Fitting a nanobody to a bacterial pyrophosphokinase

How can a binder cover a surface's nonpolar groups without stranding nearby charges away from water? That is the problem posed by this site on 2-amino-4-hydroxy-6-hydroxymethyldihydropteridine pyrophosphokinase from Pseudomonadota, where both kinds of side chain are spread over helices, strands and loops. All structures and outcomes here are model predictions, not experimental results.

Target sequence: MLLIGIGANLPDREGRMPRHSVTAAIERLRTASSWSVDAVSRLWETAPVPISDQPWYVNAVVAAKTTLGVGEILNSLHDIENDFGRTRNRRWEARILDLDLLAHGPLVCGRDQLREPVVPHPRLAERAFVLLPLAEVAPGWRHPATGETVEAMIARLDPGQICRPLEA

Starting nanobody (VHH): QVQLVESGGGLVQPGGSLRLSCAASGRIDEFQWINWVRQPPGKGLEWVSGIMPALNLKTYADSVEGRFTIIRDNDKKMVYLQMTSLKTEDTAVYYCARTYGIRGPFEYEGQGTQVTVSS

Co-folded model of the target and the binder:
Amino acid sequence: MLLIGIGANLPDREGRMPRHSVTAAIERLRTASSWSVDAVSRLWETAPVPISDQPWYVNAVVAAKTTLGVGEILNSLHDIENDFGRTRNRRWEARILDLDLLAHGPLVCGRDQLREPVVPHPRLAERAFVLLPLAEVAPGWRHPATGETVEAMIARLDPGQICRPLEA
Amino acid sequence: QVQLVESGGGLVQPGGSLRLSCAASGRIDEFQWINWVRQPPGKGLEWVSGIMPALNLKTYADSVEGRFTIIRDNDKKMVYLQMTSLKTEDTAVYYCARTYGIRGPFEYEGQGTQVTVSS
């Protein structure tokens, strides 16, 4: 099972809100020949930290099947990110869309090393905006390195993460 | 907005039992935590228990674990708090509240239901 994280928190070049970029990315992933999409989570929104007038981050998780190796998967995700491009924020140019390889079946690599890629994603177990949409598409999923279920990871999340489904 | 309405409070002796009810006015997202929180006299809000129906996750504060049970009746859109072995320190106004974060932050709109444990 291939698990892909999708995120955006900036307007695109035409000023459209992050939900547009995440929705478009989901459709791009569905039409790619690199994999077969099995499930897509709802869109979720996450409050900025620290709380401010900044746009909320919008996230989703996609479950897919592929015969590609990690390197080919990362190249495909990178190409999609690049097609969405960059926009100017108040500080620097920033990516409009982030695509993360969250997990690829039983694969564990790069942990406790300075080598990329790190699979599963090193921060996945700490983030409500990953775990909640992941539980929607892969209930009962077990982390291949720790054996912990997504349900158990959610139950032990640090309090105070504000992450909720985006209303349609 | 979905409203949550608490009921079932009352006066009970130490060691007694009581069942609180939380009724939802409409559909609740199964990935929301539905929580019981309480406010003892002269104190702030204290989290008691939570349930996330989608994953059948139930959590309890240490002070109530083994004595209280949170229950979801999916057919009736009800959440209950079954309290047993009640102690005087369980005296409080009990509220139910929805959150997407574990144990809060809590926002509540109802009046709550009073539980008084007194000998």
């Amino acid at each position: 099972m291939l698990l892909i994280g999708i995120g955006a928190n900036l307007p695109d070049r035409e000023g459209r809100m992050p939900r547009h970029s995440v929705t478009a990315a989901i459709e791009r992933l569905r039409t790619a020949s690199s994999w077969s999409v099995d499930a897509v989570s709802r869109l979720w929104e996450t409050a900025p930290v620290p709380i401010s007038d900044q746009p909320w981050y919008v996230n989703a998780v996609v479950a897919a099947k592929t015969t590609l190796g990690v390197g080919e998967i990362l190249n495909s995700l990178h190409d999609i990110e690049n097609d969405f491009g960059r926009t100017r924020n108040r500080r620097w140019e920033a990516r409009i869309l982030d695509l993360d390889l969250l997990a690829h079946g039983p694969l564990v690599c790069g942990r406790d090393q300075l080598r990329e890629p790190v699979v599963p994603h090193p921060r996945l177990a700490e983030r409500a905006f990953v775990l909640l949409p992941l539980a929607e598409v892969a209930p009962g999923w077990r982390h291949p390195a720790t054996g912990e279920t997504v349900e158990a990871m959610i139950a032990r999340l640090d309090p105070g993460q504000i992450c909720r489904p985006l209303e349609a | 907005q979905v409203q949550l309405v608490e009921s079932g409070g009352g006066l009970v002796q130490p060691g007694g039992s009581l069942r609180l009810s939380c009724a939802a006015s409409g559909r609740i997202d199964e990935f929301q935590w539905i929580n019981w929180v309480r406010q003892p006299p002269g104190k702030g809000l204290e989290w008691v228990s939570g349930i996330m129906p989608a994953l059948n996750l139930k959590t309890y504060a240490d002070s109530v674990e083994g004595r209280f049970t949170i229950i979801r009746d999916n057919d009736k859109k009800m959440v209950y708090l079954q309290m047993t072995s009640l102690k005087t320190e369980d005296t409080a106004v009990y509220y139910c509240a929805r959150t997407y974060g574990i144990r809060g932050p809590f926002e509540y709109e109802g009046q709550g239901t009073q539980v008084t444990v007194s000998s």

Numbering is sequential along each chain and follows no antibody scheme. Every substitution is made in the binder, on the best design so far, called the template.

Problem: Is the predicted effect of D29->N + L57->K on affinity positive, negative or null?

Solution: Negative, so the template stays. Binder D29 forms a salt bridge with target R42, and binder L57 rests against target E151. The new design has no reliable pose. Losing the bridge may matter, and a lysine that could pair with the glutamate does not rescue the design.

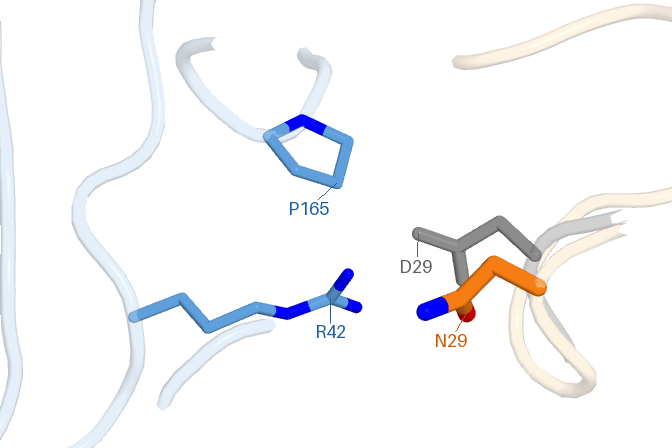
D29->N is overlaid on the template's pose near target R42 and P165, with the old side chain gray, the new one orange and target residues blue. These views use one predicted model apiece and draw its polar contacts as dashes; the discussion ignores those that don't recur across predictions.

Problem: Should we expect Y100->W + G101->L to leave binding intact, or change it?

Solution: Predicted binding changes greatly for the better, and this becomes the template. Tryptophan keeps tyrosine's contacts with target strand residues W44, R164 and P165, though not C163. Glycine only grazes target Q161, whereas leucine lies against target A128, L157 and P159. Binder F31 loses contact with target W44. Burying more nonpolar surface plausibly explains the gain, but neither substitution is tested alone.

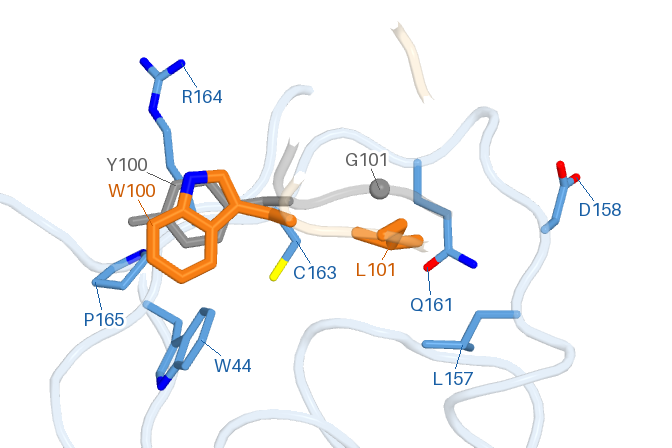
Y100->W + G101->L is shown with target W44, L157, Q161, R164 and P165.

Problem: Would you expect P53->L + L55->N + I102->L to destabilise the complex?

Solution: Yes, it is predicted to be less stable, and the template stands. Binder position 53 makes no lasting contact either way, and 102 stays against target A155. At 55, leucine's packing against target A135 and E151 dwindles to a light touch on E151. Binder F31 also loses target A135, while binder W33, M52 and L101 gain target A155, E151 and L132, respectively. These mixed changes give no clear cause.

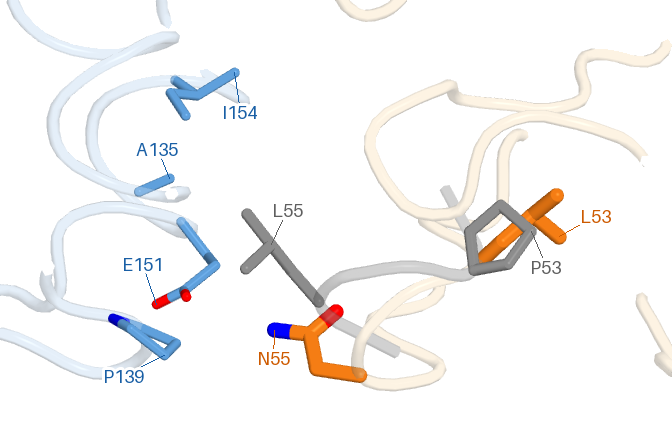
L55->N + P53->L is shown with target A135, P139, E151 and I154.

Problem: With F31->Y + W100->F + G104->L, would the binder hold the target more firmly?

Solution: No, far less firmly in the model, so nothing is kept. In the template, F31 meets target helix residues A135 and E136, W100 covers the strand patch, and G104 skims target P159. The design cannot be placed with confidence. The added hydroxyl, the smaller ring or the loss of a flexible glycine could each contribute.

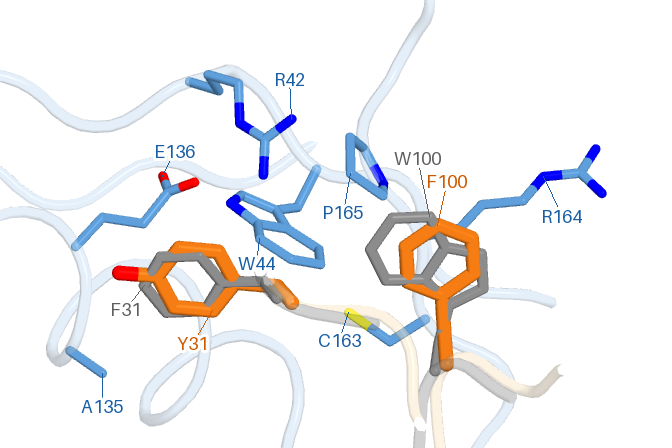
W100->F + F31->Y is shown with target W44, A135, E136, R164 and P165.

Problem: Does P53->L + I102->N lose or gain affinity relative to the template?

Solution: It gains predicted affinity and becomes the template. Asparagine preserves isoleucine's packing against target A155 and adds a hydrogen bond to that residue's backbone, which a hydrocarbon side chain cannot make. This is the likelier cause, since binder position 53 still has no stable contact, though it could act indirectly.

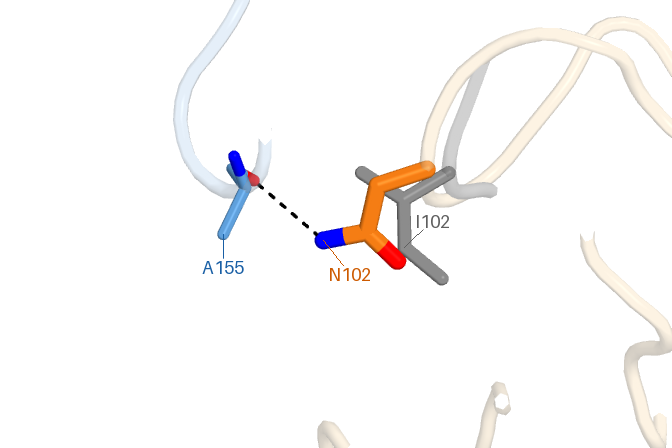
I102->N is shown with target A155.

Problem: What is the net effect of F31->H + L57->G on binding?

Solution: A large predicted loss, leaving the template unchanged. A smaller, more polar ring replaces the one against target A135 and E136, and the side chain against target E151 disappears. Lost packing is a reasonable guess, with no dependable pose to confirm it.

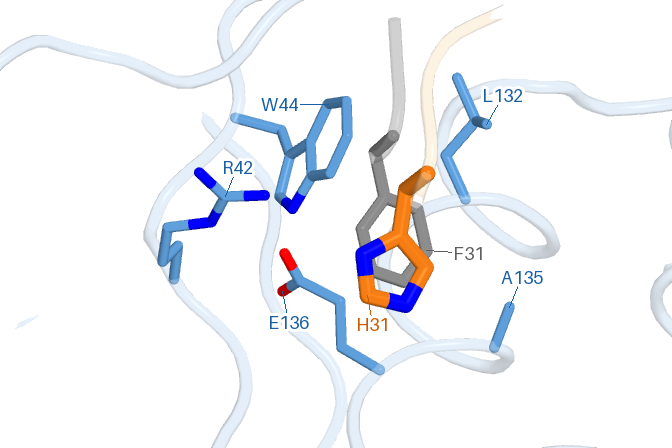
F31->H is shown with target W44, L132, A135 and E136.

Problem: Is the effect of D29->N + G104->S on affinity positive, negative or null?

Solution: Strongly negative by prediction, so the design is dropped. Asparagine removes the charge that pairs with target R42, and serine restricts the binder's backbone near target P159. The pose is uncertain, but both designs containing N29 fare worse, suggesting that the salt bridge matters.

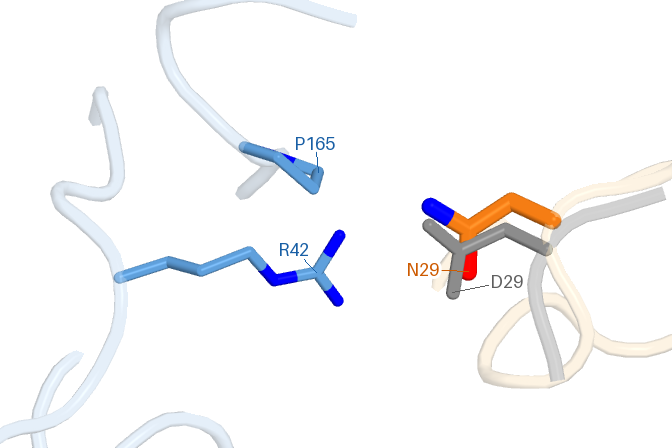
D29->N is overlaid on the template's pose beside target R42 and P165.

Problem: Should L57->W + N102->Y leave binding intact, or change it?

Solution: Modelled binding changes much for the worse, and the template stays. Large rings replace the leucine against target E151 and the amide bonded to the backbone of target A155. Crowding or a lost hydrogen bond may be responsible, although no trustworthy pose emerges.

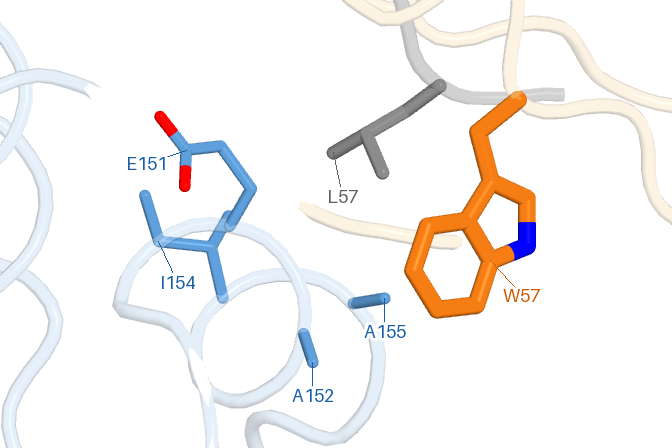
L57->W is shown with target E151, A152, I154 and A155.

Problem: Would you expect L57->R + L101->Q to destabilise the complex?

Solution: Yes, severely in the prediction, so neither is kept. Glutamine brings a polar amide to where leucine meets nonpolar target A128, L157 and P159, probably a poor exchange. Any attraction between arginine and target E151 seems insufficient to compensate. The new contacts are unresolved.

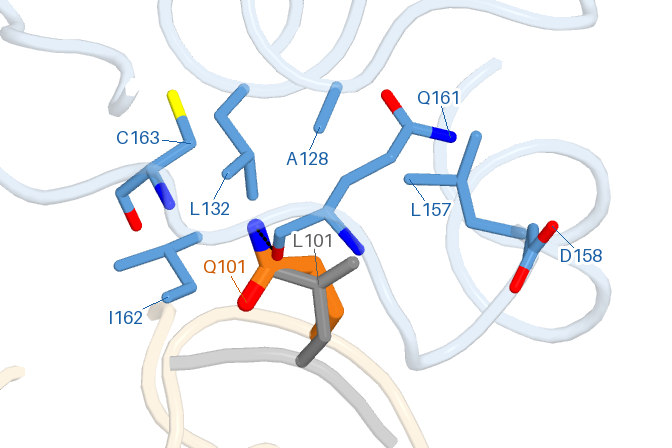
L101->Q is shown with target A128, L132, L157 and Q161.

Problem: Given L101->F + G104->N, would the binder hold on more firmly?

Solution: No, its computed grip is far weaker, and the template remains. Phenylalanine is nonpolar, but its rigid ring may not fit leucine's place by target A128 and L157. Alternatively, the binder may need glycine near target P159, since every design replacing G104 fares far worse. Without a settled pose, both readings stay open.

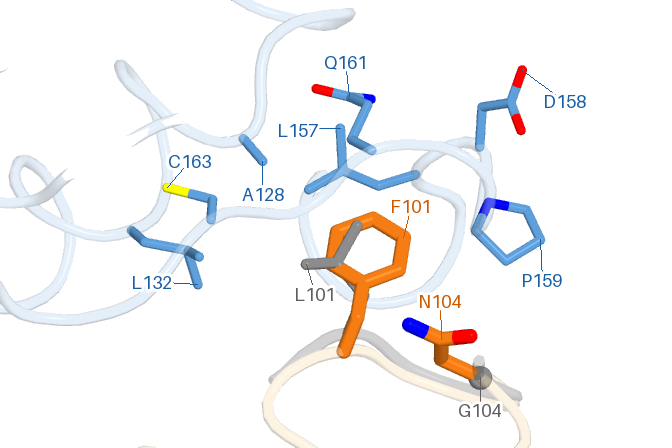
L101->F + G104->N is shown with target A128, L132, L157 and P159.

Problem: Does W100->Y + N102->I lose or gain affinity?

Solution: It loses a great deal of predicted affinity and is set aside. Tyrosine meets the same target W44, R164 and P165 as tryptophan, with a smaller ring. Isoleucine gives up the backbone hydrogen bond and only brushes target A155 and P159, while binder L101 gains target Q161. This double reversal supports binder W100 and N102 as a pair, without separating their contributions.

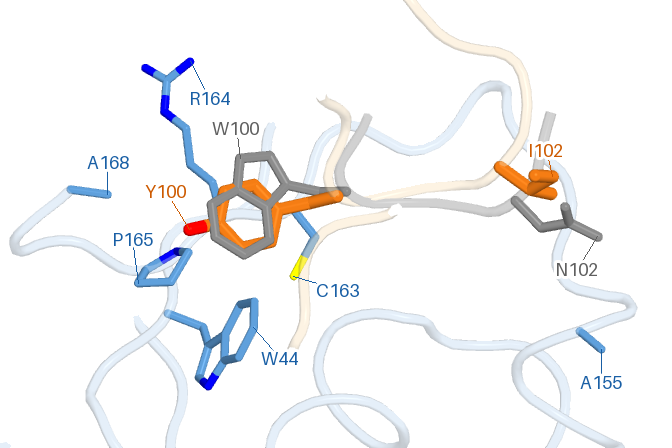
W100->Y + N102->I is shown with target W44, A155, R164 and P165.

Problem: What is the net effect on binding when the template receives L55->R + T59->M?

Solution: A large computed loss, so the template holds. Binder L55 lies against target A135 and E151, whereas binder T59 has no persistent partner. Arginine may be too long or too costly to bury there, but the model finds no convincing pose to show it.

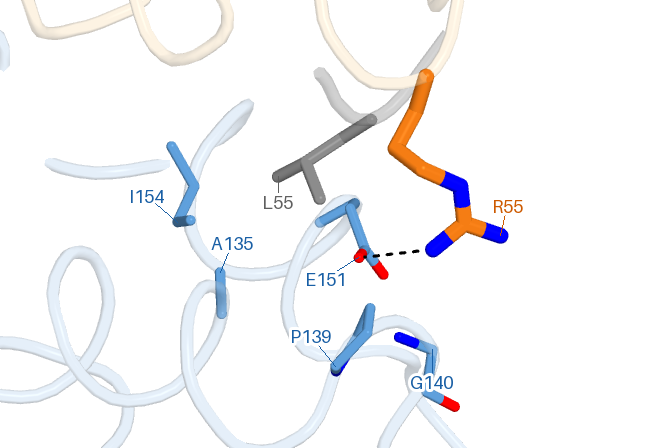
L55->R is shown with target A135, P139, E151 and I154.

Problem: Is the effect of M52->Y + L55->N + P105->H on affinity positive, negative or null?

Solution: Positive in the prediction, and this becomes the template. Methionine only grazes target L132 and I154, whereas tyrosine sits against target E151 and I154. Binder N55 keeps target E151 but loses A135, and binder position 105 still just reaches target P159. Binder W33 gains target I154 and A155, while binder L101 loses target P159. Broader aromatic cover of the helix may explain the gain. L55->N also appears in a losing design, so its own value is unclear.

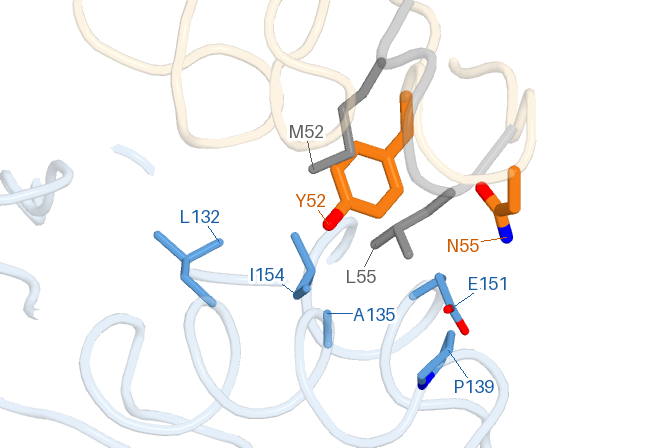
L55->N + M52->Y is shown with target L132, A135, E151 and I154.

Problem: Should we expect D29->R + Y52->K to leave binding intact, or change it?

Solution: Predicted binding becomes far worse, and the template is retained. Arginine puts a like charge where aspartate pairs with target R42, and lysine removes the ring against target E151 and I154. Repulsion and lost packing are plausible, though the binder's placement is uncertain.

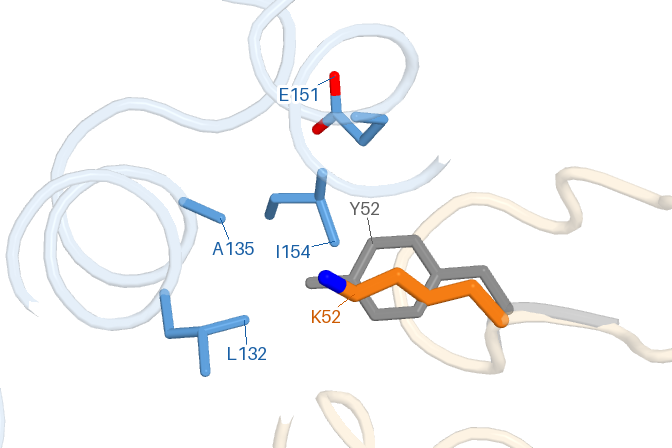
Y52->K is overlaid on the template's pose near target L132, A135, E151 and I154.

Problem: Would you expect Y52->F + W100->E to destabilise the complex?

Solution: Yes, modelled stability falls sharply, so the template stays. Phenylalanine removes only a hydroxyl from the ring by target E151 and I154. Glutamate replaces the broad ring over target W44, R164 and P165 with a small charged group. That seems the greater disruption, but there is no reliable pose to check.

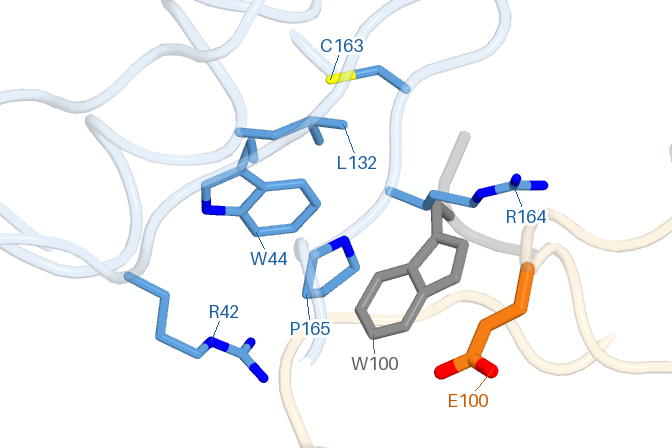
W100->E is overlaid on the template's pose near target W44, R164 and P165.

The best design overall carries M52->Y + P53->L + L55->N + Y100->W + G101->L + I102->N + P105->H. It is predicted to bind far better than the starting nanobody, with a confidently modelled interface.

Its sequence: QVQLVESGGGLVQPGGSLRLSCAASGRIDEFQWINWVRQPPGKGLEWVSGIYLANNLKTYADSVEGRFTIIRDNDKKMVYLQMTSLKTEDTAVYYCARTWLNRGHFEYEGQGTQVTVSS

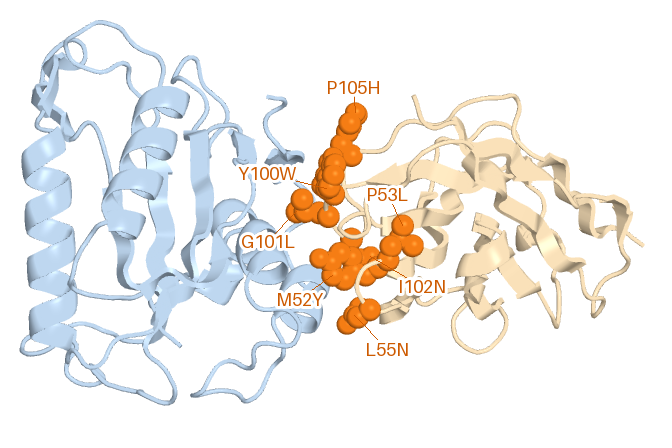
The whole final complex shows the target in pale blue and the binder in pale orange, with side chains that differ from the start as orange spheres.

The predictions favor a binder with tryptophan at 100 over target W44, R164 and P165, leucine at 101 against target A128 and L157, and a small amide at 102 bonded to the backbone of target A155. Around these, they favor an acid at 29 facing target R42, phenylalanine at 31 against target A135 and E136, and aromatic rings at 33 and 52 along target E151, I154 and A155. Binder N55 and L57 also cover target E151.

They disfavor designs that remove the acid at 29, shrink the ring at 100, put a polar or aromatic group at 101, replace glycine at 104, or place positive charges at 52, 55 or 57, despite the nearby target glutamate. Because substitutions always come in groups, each single-position preference remains an inference.